The starting design is an antibody Fv modelled against an Hpt domain-containing protein from Nitrosomonadales. Its heavy chain (HC) lies mainly along the helix near the target's C-terminus, while its light chain (LC) spans that helix and a loop near the N-terminus.

Target sequence: MIDANTEGLRENGRQTSATAPVDVNVLKKLVGDDEAMIRELLHEFRLSSSGIAAELRAACAAGQATAAGALAHKLKSPARSVGALALGELCEKMEKAGKAGDTATLTMLLAGFELELAGVERFLEGRLS

Starting design: VH: QVQLVQSGAEVKKPGASVKVSCKASGYTFTGYSLSWVRQAPGQGLEWMGVIFTSGSAFYAQKLQGRVTMTTDTSTSTAYMELRSLRSDDTAVYYCAREDTWALDVWGQGTTVTVSS VL: DIQMTQSPSSLSASVGDRVTITCRASEDIYKLLSWYQQKPGKAPKLLIYAADILHTGVPSRFSGSGSGTDFTLTISSLQPEDFATYYCQQNLRRLTFGQGTKLEIK

Backbone model:
């Protein structure tokens, strides 16, 4: 009975409206304060995440649970690597639901995924402009 | 000309439901999400939720369980249905197109009055 | 949710005045803030997005500034058509609006 609005309450720090959609400190730990490298890595993520998300939406619309799970898996590590940690958590949940063939859970998770991805896209547009 | 045109005013009794339509023209309907925003008399703006191009909708927590947002892409029309109406649901209801940054195009508003 | 607080709640000013309205977010929203103008009986109209970018067709007397938690809308020389209510809105997550600032003729 957990809706997308209450996911942040599960672990107290995830009343995480305090958490940026992308925590750039994750990349700073990898490459330091190299702004050019950070921007390049974020740009690559924006392009790849857009493509994977389009396929994920299509798989969910077609009821293809296994394909949706595989696409969520494909996005999970890139999301975590650039610091899109909440998006990565949603990807993990969708991967598990897809492996289980659970299309109802995938449908429910997709709404929260869309909201989180929209925030990530807004953040990246502003950070990279 | 990008435009959102909403259905007409409604008067309802407590416990009823209302369904407001929002017809889009002048742009590729499936390329943009739509938000619904309401405004009670003399009050500020309250975001109700968003329907994404995928057909998935995300609702404000306050309205969870009472609201349904849908689209019909063949007619470029969005719908918002609010059930179990109460007097404090009396408001003007707006649909608004969401671009990357903001709600850039708004419908004219639909007044819904809930009274005994 | 992210709370948005506007100051002042209402303001009286004369045509030609420079007007400043502020908006404070309860947490860092970076530059993900928009400003809207609403006249009585009308839908809101987008003025500024990304904190400081003027929406197409909005007069250059409007400007926005700020990042993080503190944001400002400025009208450099108030015109008769600018008397309205102004709202800020964060769009980081689960969009929320400020309570509004009513700008009235003095």
């Amino acid at each position: 009975m957990i809706d997308a609005n209450t996911e942040g309450l599960r672990e107290n720090g995830r009343q995480t409206s305090a958490t940026a959609p992308v925590d750039v400190n994750v990349l700073k730990k990898l490459v330091g304060d190299d702004e050019a490298m950070i921007r390049e890595l974020l740009h690559e993520f924006r392009l790849s995440s857009s493509g994977i998300a389009a396929e994920l939406r299509a798989a969910c619309a077609a009821g293809q649970a296994t394909a949706a799970g595989a696409l969520a898996h494909k996005l999970k590590s890139p999301a975590r690597s650039v610091g899109a940690l909440a998006l990565g958590e949603l990807c993990e949940k969708m991967e598990k639901a897809g492996k289980a063939g659970d299309t109802a859970t995938l449908t429910m998770l997709l709404a929260g995924f869309e909201l989180e991805l929209a925030g990530v896209e807004r953040f990246l547009e502003g950070r990279l402009s | 000309q990008v435009q959102l045109v909403q259905s007409g005013a409604e008067v309802k009794k407590p416990g009823a439901s209302v369904k407001v339509s929002c017809k889009a023209s002048g742009y590729t309907f499936t390329g943009y999400s739509l938000s619904w925003v309401r405004q009670a008399p003399g009050q500020g703006l309250e975001w109700m939720g968003v329907i994404f191009t995928s057909g998935s909708a995300f609702y404000a927590q306050k309205l969870q369980g009472r609201v349904t947002m849908t689209t019909d892409t063949s007619t470029s029309t969005a719908y918002m249905e609010l059930r179990s109406l109460r007097s404090d649901d009396t408001a003007v209801y707006y649909c608004a197109r969401e671009d990357t940054w903001a709600l850039d195009v708004w419908g004219q508003g639909t007044t819904v009055t809930v009274s005994s | 949710d992210i709370q948005m607080t506007q100051s002042p709640s209402s303001l009286s000013a004369s045509v030609g005045d420079r007007v400043t309205i502020t908006c404070r977010a309860s947490e860092d929203i970076y530059k993900l803030l928009s400003w809207y103008q609403q006249k009585p009986g009308k839908a809101p109209k987008l003025l500024i997005y990304a904190a400081d970018i003027l929406h197409t067709g909005v007069p250059s007397r409007f400007s926005g500034s700020g990042s993080g938690t503190d944001f400002t809308l400025t009208i450099s020389s108030l015109q008769p058509e600018d008397f309205a209510t102004y709202y800020c809105q964060q769009n980081l997550r689960r969009l929320t609006f400020g309570q509004g600032t009513k700008l009235e003729i003095k």

Numbering is sequential along each chain, and residues without an HC or LC prefix belong to the target. HC Phe52 and HC Phe58 rest on the helix around Leu115, LC Tyr30 lies against the loop at Ala20, and LC Arg93 reaches both loop and helix. All structures and outcomes here come from prediction, and none has been measured. Each candidate is made from, and compared with, the best design so far, called the parent sequence.

## Candidate 1

HC tryptophan 101, which touches target Glu125 and Gly126, changes to lysine. LC asparagine 91, whose backbone hydrogen-bonds to Arg122, changes to aspartate. Should this variant keep, gain or lose binding?

Result: It is predicted to gain binding and becomes the parent sequence. The pose shifts, the lysine lies against Glu125, the aspartate keeps the backbone bond, and LC Tyr30 gains a hydrogen bond to Ala20's backbone. A positive charge plausibly suits Glu125, but this pair alone cannot show which substitution helps.

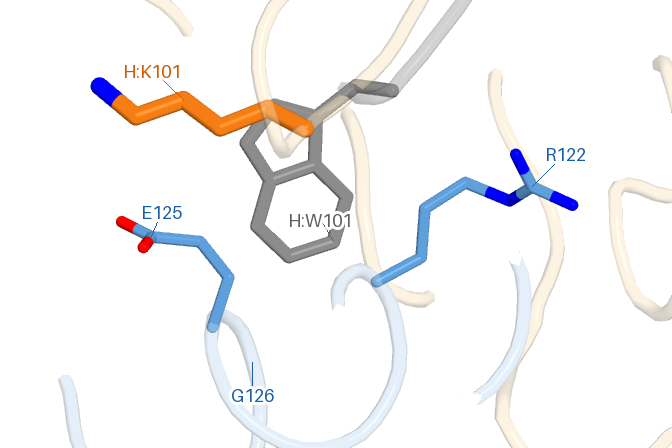
HC tryptophan 101 (gray) to lysine (orange), with target Arg122, Glu125 and Gly126 in blue. Throughout, dashed lines are the polar contacts of just the one model drawn; the text goes by what most predictions agree on, which may be fewer bonds.

## Candidate 2

HC Phe52 rests on target Glu114 and Leu115, and LC Leu32 on Pro21, Arg122 and Phe123. What does changing both to valine do to affinity?

Result: It sharply lowers predicted affinity, and no reliable pose emerges. Shorter side chains may leave gaps at both sites, though their effects cannot be separated.

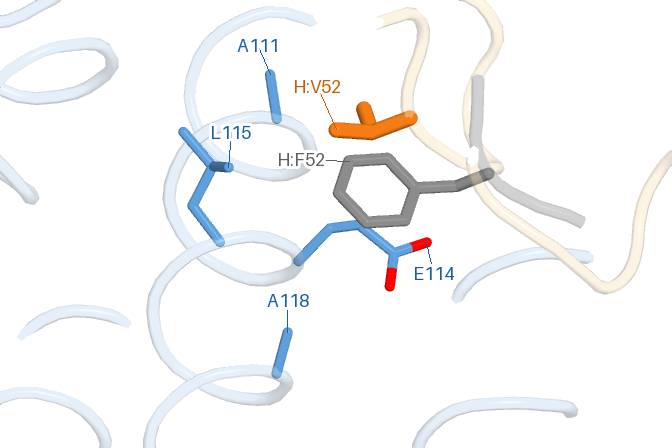
HC phenylalanine 52 to valine, with target Ala111, Glu114, Leu115 and Ala118.

## Candidate 3

LC Arg93 forms a salt bridge with target Glu116 and a hydrogen bond to Thr19's backbone. How is binding affected by LC arginine 93 to histidine?

Result: Very negatively, in the prediction. Histidine meets Leu115 but makes neither polar link, probably because it is too short and mostly uncharged.

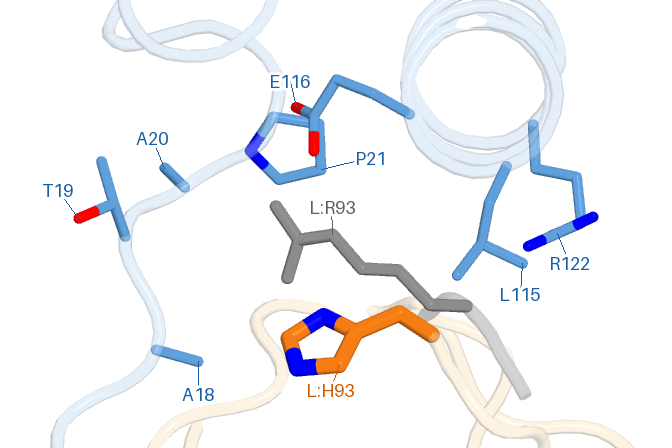
LC arginine 93 to histidine, with target Thr19, Leu115 and Glu116.

## Candidate 4

HC phenylalanine 52 to histidine changes the ring that covers target Glu114 and Leu115. How well does the design bind afterwards?

Result: Far less well, according to the model, which cannot place it with confidence. A smaller, polar ring seems a poor partner for the leucine and the glutamate's carbon stem.

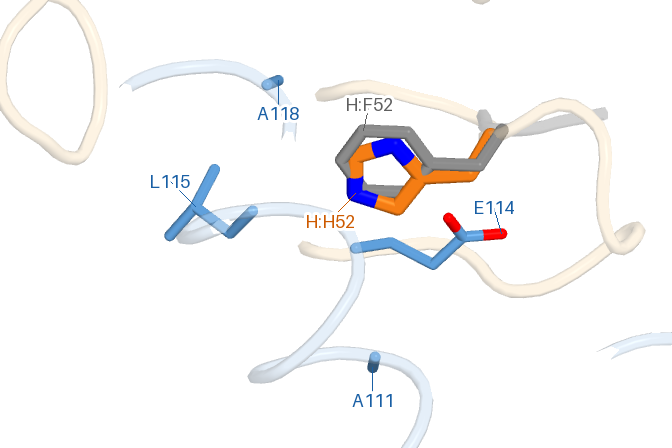
HC phenylalanine 52 to histidine, overlaid on the parent's pose beside target Glu114 and Leu115.

## Candidate 5

LC Tyr30 lies along target Thr19, Ala20 and Pro21, hydrogen-bonding to Ala20's backbone. Does LC tyrosine 30 to isoleucine favour or disfavour binding?

Result: It strongly disfavours predicted binding, leaving the pose uncertain. A branched side chain probably cannot cover this loop as a flat ring does.

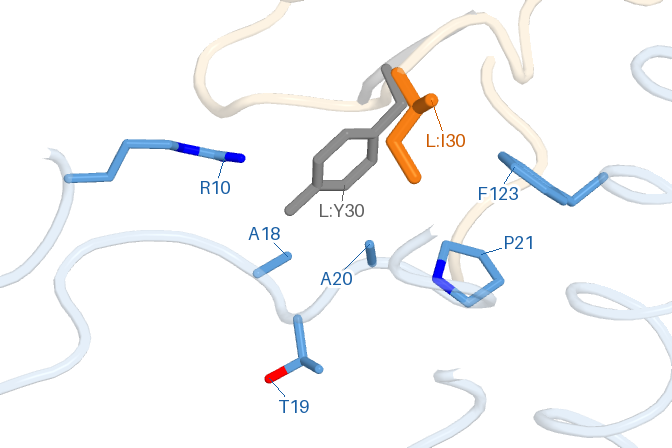
LC tyrosine 30 to isoleucine, overlaid on the parent's pose beside target Thr19, Ala20 and Pro21.

## Candidate 6

LC Leu32 nestles among target Pro21, Arg122 and Phe123. Would you expect LC leucine 32 to isoleucine to keep, gain or lose binding?

Result: It is expected to lose some binding. Isoleucine lets go of Pro21, although LC Tyr30 now reaches Phe123 and LC Asp91 forms a salt bridge with Arg122. Since the two side chains are isomers, shape appears to matter here.

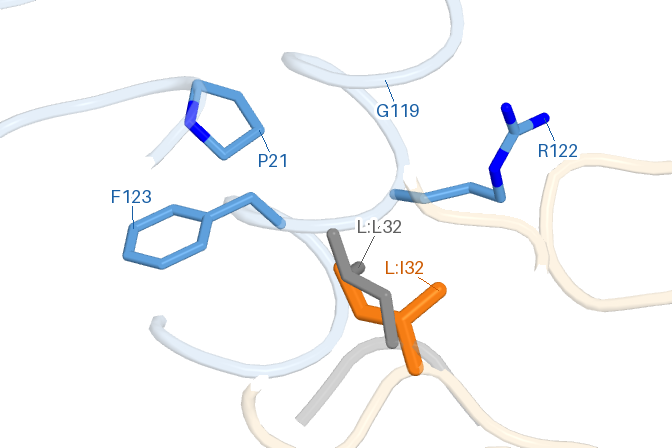
LC leucine 32 to isoleucine, with target Pro21, Gly119, Arg122 and Phe123.

## Candidate 7

HC phenylalanine 52 to tryptophan enlarges the ring facing target Glu114 and Leu115. What does that do to affinity?

Result: Computed affinity falls steeply, with no dependable pose. Aromatic character is apparently not enough, and the double ring may be too bulky.

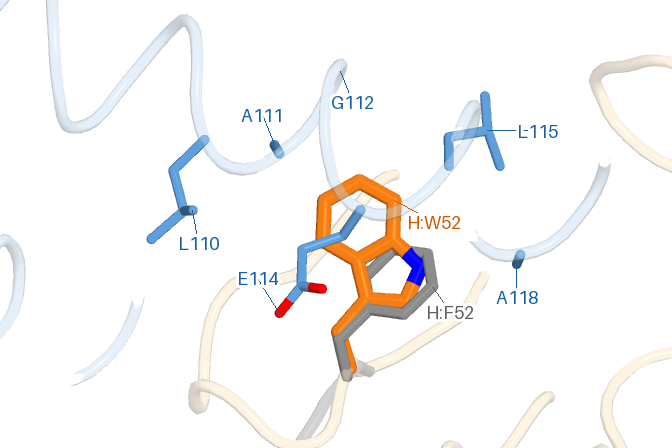
HC phenylalanine 52 to tryptophan, overlaid on the parent's pose beside target Ala111, Glu114 and Leu115.

## Candidate 8

LC Asp28 has no lasting contact with the target. How does binding respond to LC aspartate 28 to leucine?

Result: Predicted binding is much weaker. Leucine only grazes target Ser17, so the contacts do not explain the loss. An effect on the antibody loop's shape or charge is possible.

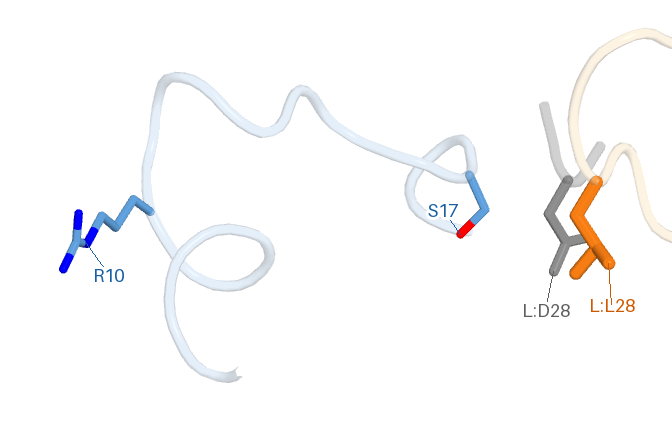
LC aspartate 28 to leucine, with target Arg10 and Ser17.

## Candidate 9

HC phenylalanine 52 to serine removes the ring from target Glu114 and Leu115, while LC isoleucine 53 to threonine alters a residue that just brushes Gly126 and Ser129. How well does this variant bind?

Result: Far less well, by prediction, and it finds no convincing placement. Losing the ring is the likelier cause, given the other changes at HC 52, but the threonine is not tested alone.

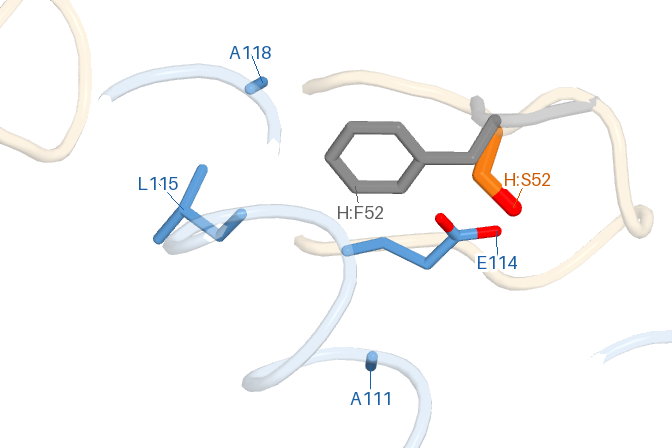
HC phenylalanine 52 to serine, overlaid on the parent's pose beside target Glu114 and Leu115.

## Candidate 10

LC Arg93 links target Thr19 and Glu116. Is LC arginine 93 to proline favourable or unfavourable for binding?

Result: It is modelled as highly unfavourable. The pose moves, both links vanish, and proline scarcely reaches Leu115. As with histidine, the missing length and charge are the likely cause.

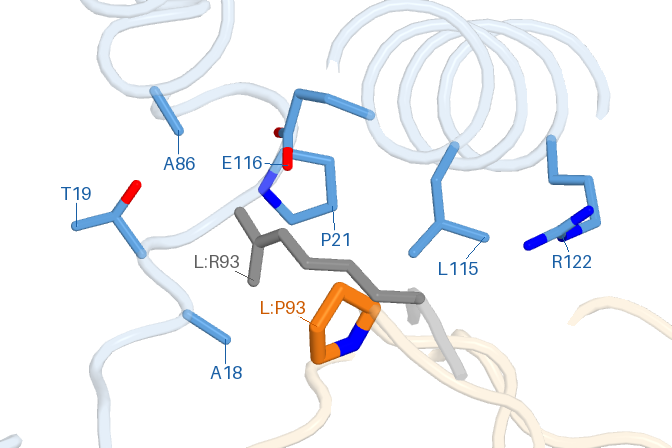
LC arginine 93 to proline, with target Thr19, Leu115 and Glu116.

## Candidate 11

HC Ser54 sits against target Arg57 and hydrogen-bonds to Glu114. Is HC serine 54 to glutamate likely to keep, gain or lose binding?

Result: A large loss is predicted, without a trustworthy pose. Although Arg57 offers an opposite charge, glutamate may crowd the site and repel Glu114.

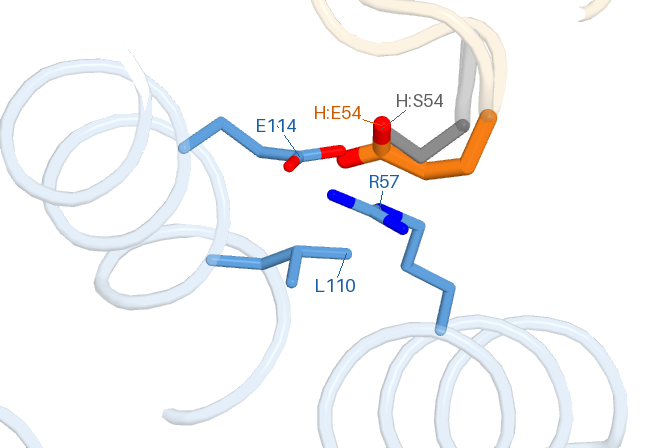
HC serine 54 to glutamate, overlaid on the parent's pose beside target Arg57, Leu110 and Glu114.

## Candidate 12

HC Thr100 hydrogen-bonds to target Glu125. What does HC threonine 100 to serine do to affinity?

Result: It leaves predicted affinity about unchanged, and the parent sequence keeps threonine. Serine makes the same bond, suggesting that the methyl group adds little.

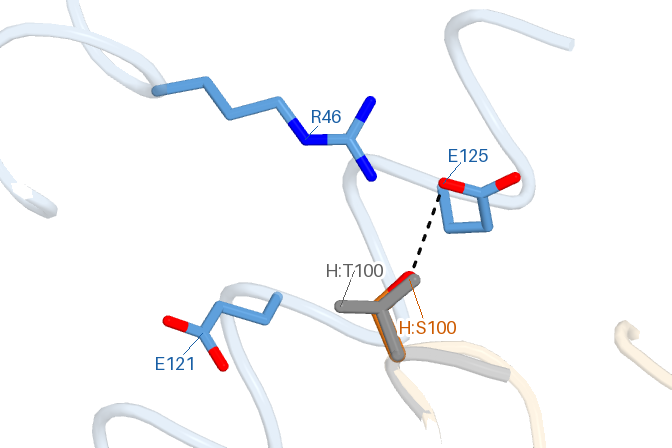
HC threonine 100 to serine, with target Arg46, Glu121 and Glu125.

## Candidate 13

HC Thr53 makes only glancing contact with target Arg57 and Glu114. How is binding affected by HC threonine 53 to arginine?

Result: Positively, in the model, and the substitution joins the parent sequence. The arginine lies against Arg57 despite their like charges, and LC Arg93 adds packing against Glu116. Arginines can stack their flat ends, and nearby glutamates may soften the repulsion.

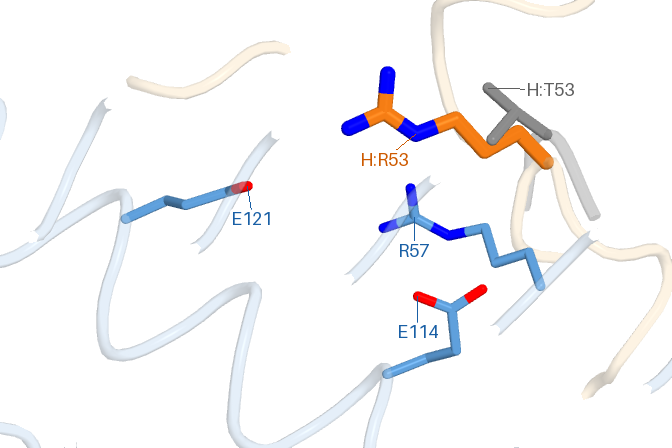
HC threonine 53 to arginine, with target Arg57, Glu114 and Glu121.

## Candidate 14

LC Asp91 touches target Arg122 and hydrogen-bonds to it through its own backbone. Does LC aspartate 91 to asparagine, which restores the starting residue, favour or disfavour binding?

Result: It favours predicted binding and is carried forward. The Arg122 contacts persist and LC Leu32 loses touch with Phe123, neither of which explains the gain. The outcome does suggest that the lysine drove the improvement in candidate 1.

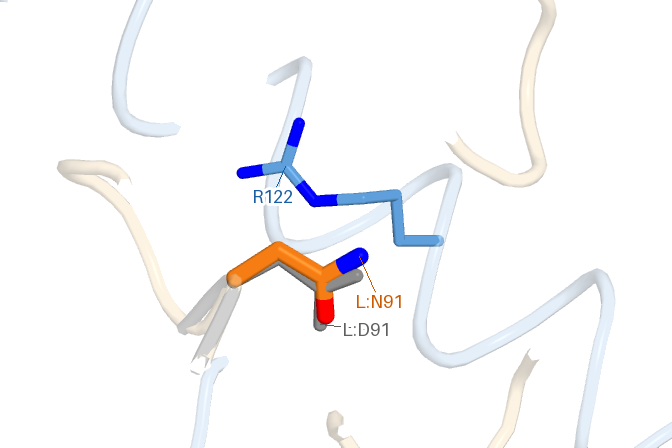
LC aspartate 91 to asparagine, with target Arg122.

## Candidate 15

HC Ala102 does not consistently touch the target. After HC alanine 102 to glycine, how well does the design bind?

Result: It is predicted to bind better and becomes the parent sequence. Glycine makes no lasting contact either, but HC Thr100 settles against Glu125 and LC Leu32 regains Phe123, while HC Arg53 loses a salt bridge it had formed with Glu121. A more flexible loop may let neighbouring residues fit better.

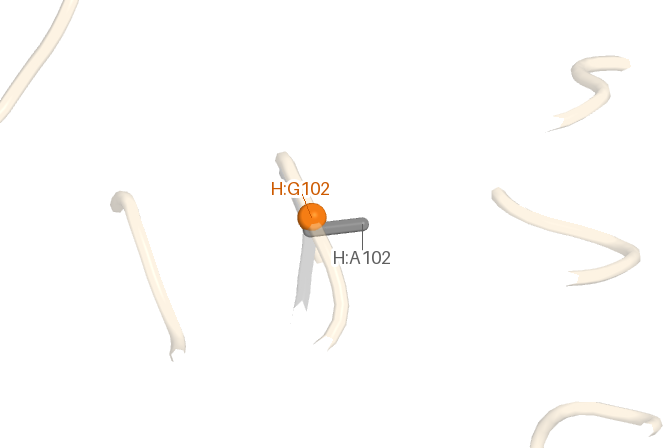
HC alanine 102 to glycine, with no target residue near enough to draw.

## Candidate 16

LC Tyr30 now covers target Thr19 and Ala20 and hydrogen-bonds to the backbones of Ala18 and Ala20. Should LC tyrosine 30 to phenylalanine keep, gain or lose binding?

Result: It is expected to keep about the same binding, and the parent sequence stands. The hydrogen bonds disappear but the packing remains. Set beside the isoleucine variant, this suggests that the ring matters more than the hydroxyl.

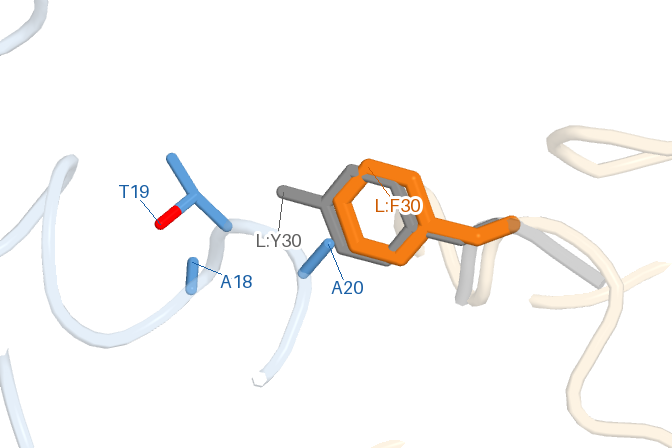
LC tyrosine 30 to phenylalanine, with target Ala18, Thr19 and Ala20.

## Candidate 17

HC Phe58 leans on target Leu115. What does HC phenylalanine 58 to leucine do to affinity?

Result: Computed affinity hardly changes, and the substitution is not adopted. Leucine touches Ala111 as well as Leu115. Nearby, HC Phe52 reaches Ala111, HC Arg53 pairs with Glu121, and the HC Ser54 backbone bonds to Glu114. A nonaromatic hydrophobic side chain seems sufficient here.

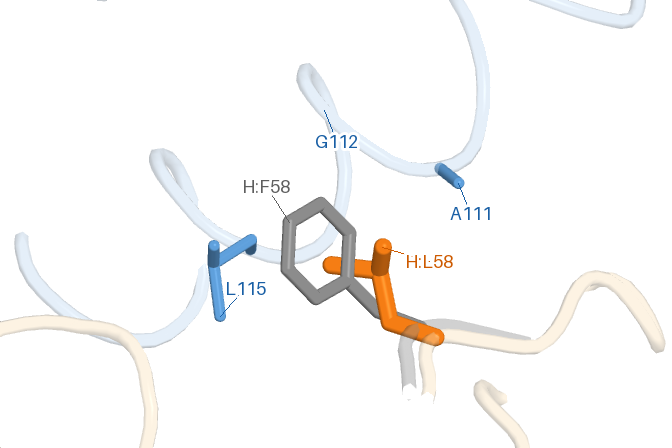
HC phenylalanine 58 to leucine, with target Ala111, Gly112 and Leu115.

## What the target wants

The best design is candidate 15, which carries HC threonine 53 to arginine, HC tryptophan 101 to lysine and HC alanine 102 to glycine. Its interface is confidently modelled, and it is predicted to bind far better than the starting design.

Final design: VH: QVQLVQSGAEVKKPGASVKVSCKASGYTFTGYSLSWVRQAPGQGLEWMGVIFRSGSAFYAQKLQGRVTMTTDTSTSTAYMELRSLRSDDTAVYYCAREDTKGLDVWGQGTTVTVSS VL: DIQMTQSPSSLSASVGDRVTITCRASEDIYKLLSWYQQKPGKAPKLLIYAADILHTGVPSRFSGSGSGTDFTLTISSLQPEDFATYYCQQNLRRLTFGQGTKLEIK

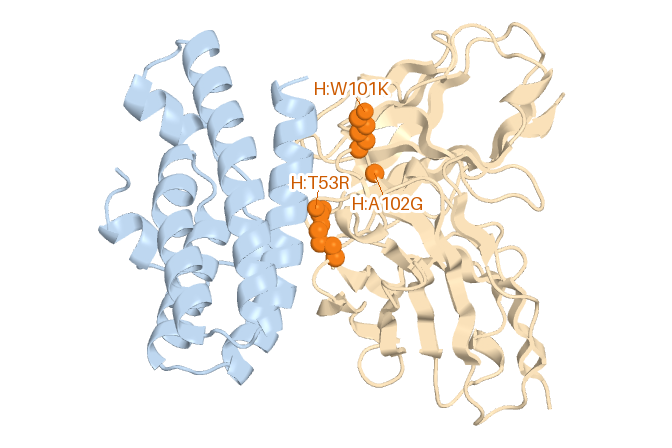
The final complex, with the target pale blue, the binder pale orange and side chains that differ from the start as orange spheres.

The predictions favour a binder that holds helix and loop together. The interface appears to rest on phenylalanine at HC 52 against Glu114 and Leu115, arginine at LC 93 linking Glu116 and Thr19, an aromatic ring at LC 30 along the loop, leucine at LC 32 beside Pro21, and a small hydrogen-bond donor at HC 54 facing Glu114.

Around that core, they favour arginine at HC 53, glycine at HC 102, asparagine over aspartate at LC 91, and probably lysine at HC 101 near Glu125. HC 58 accepts phenylalanine or leucine, and HC 100 threonine or serine. They argue against resizing the ring at HC 52, giving up the arginine at LC 93, or placing isoleucine at LC 30 or LC 32, glutamate at HC 54, or leucine at LC 28.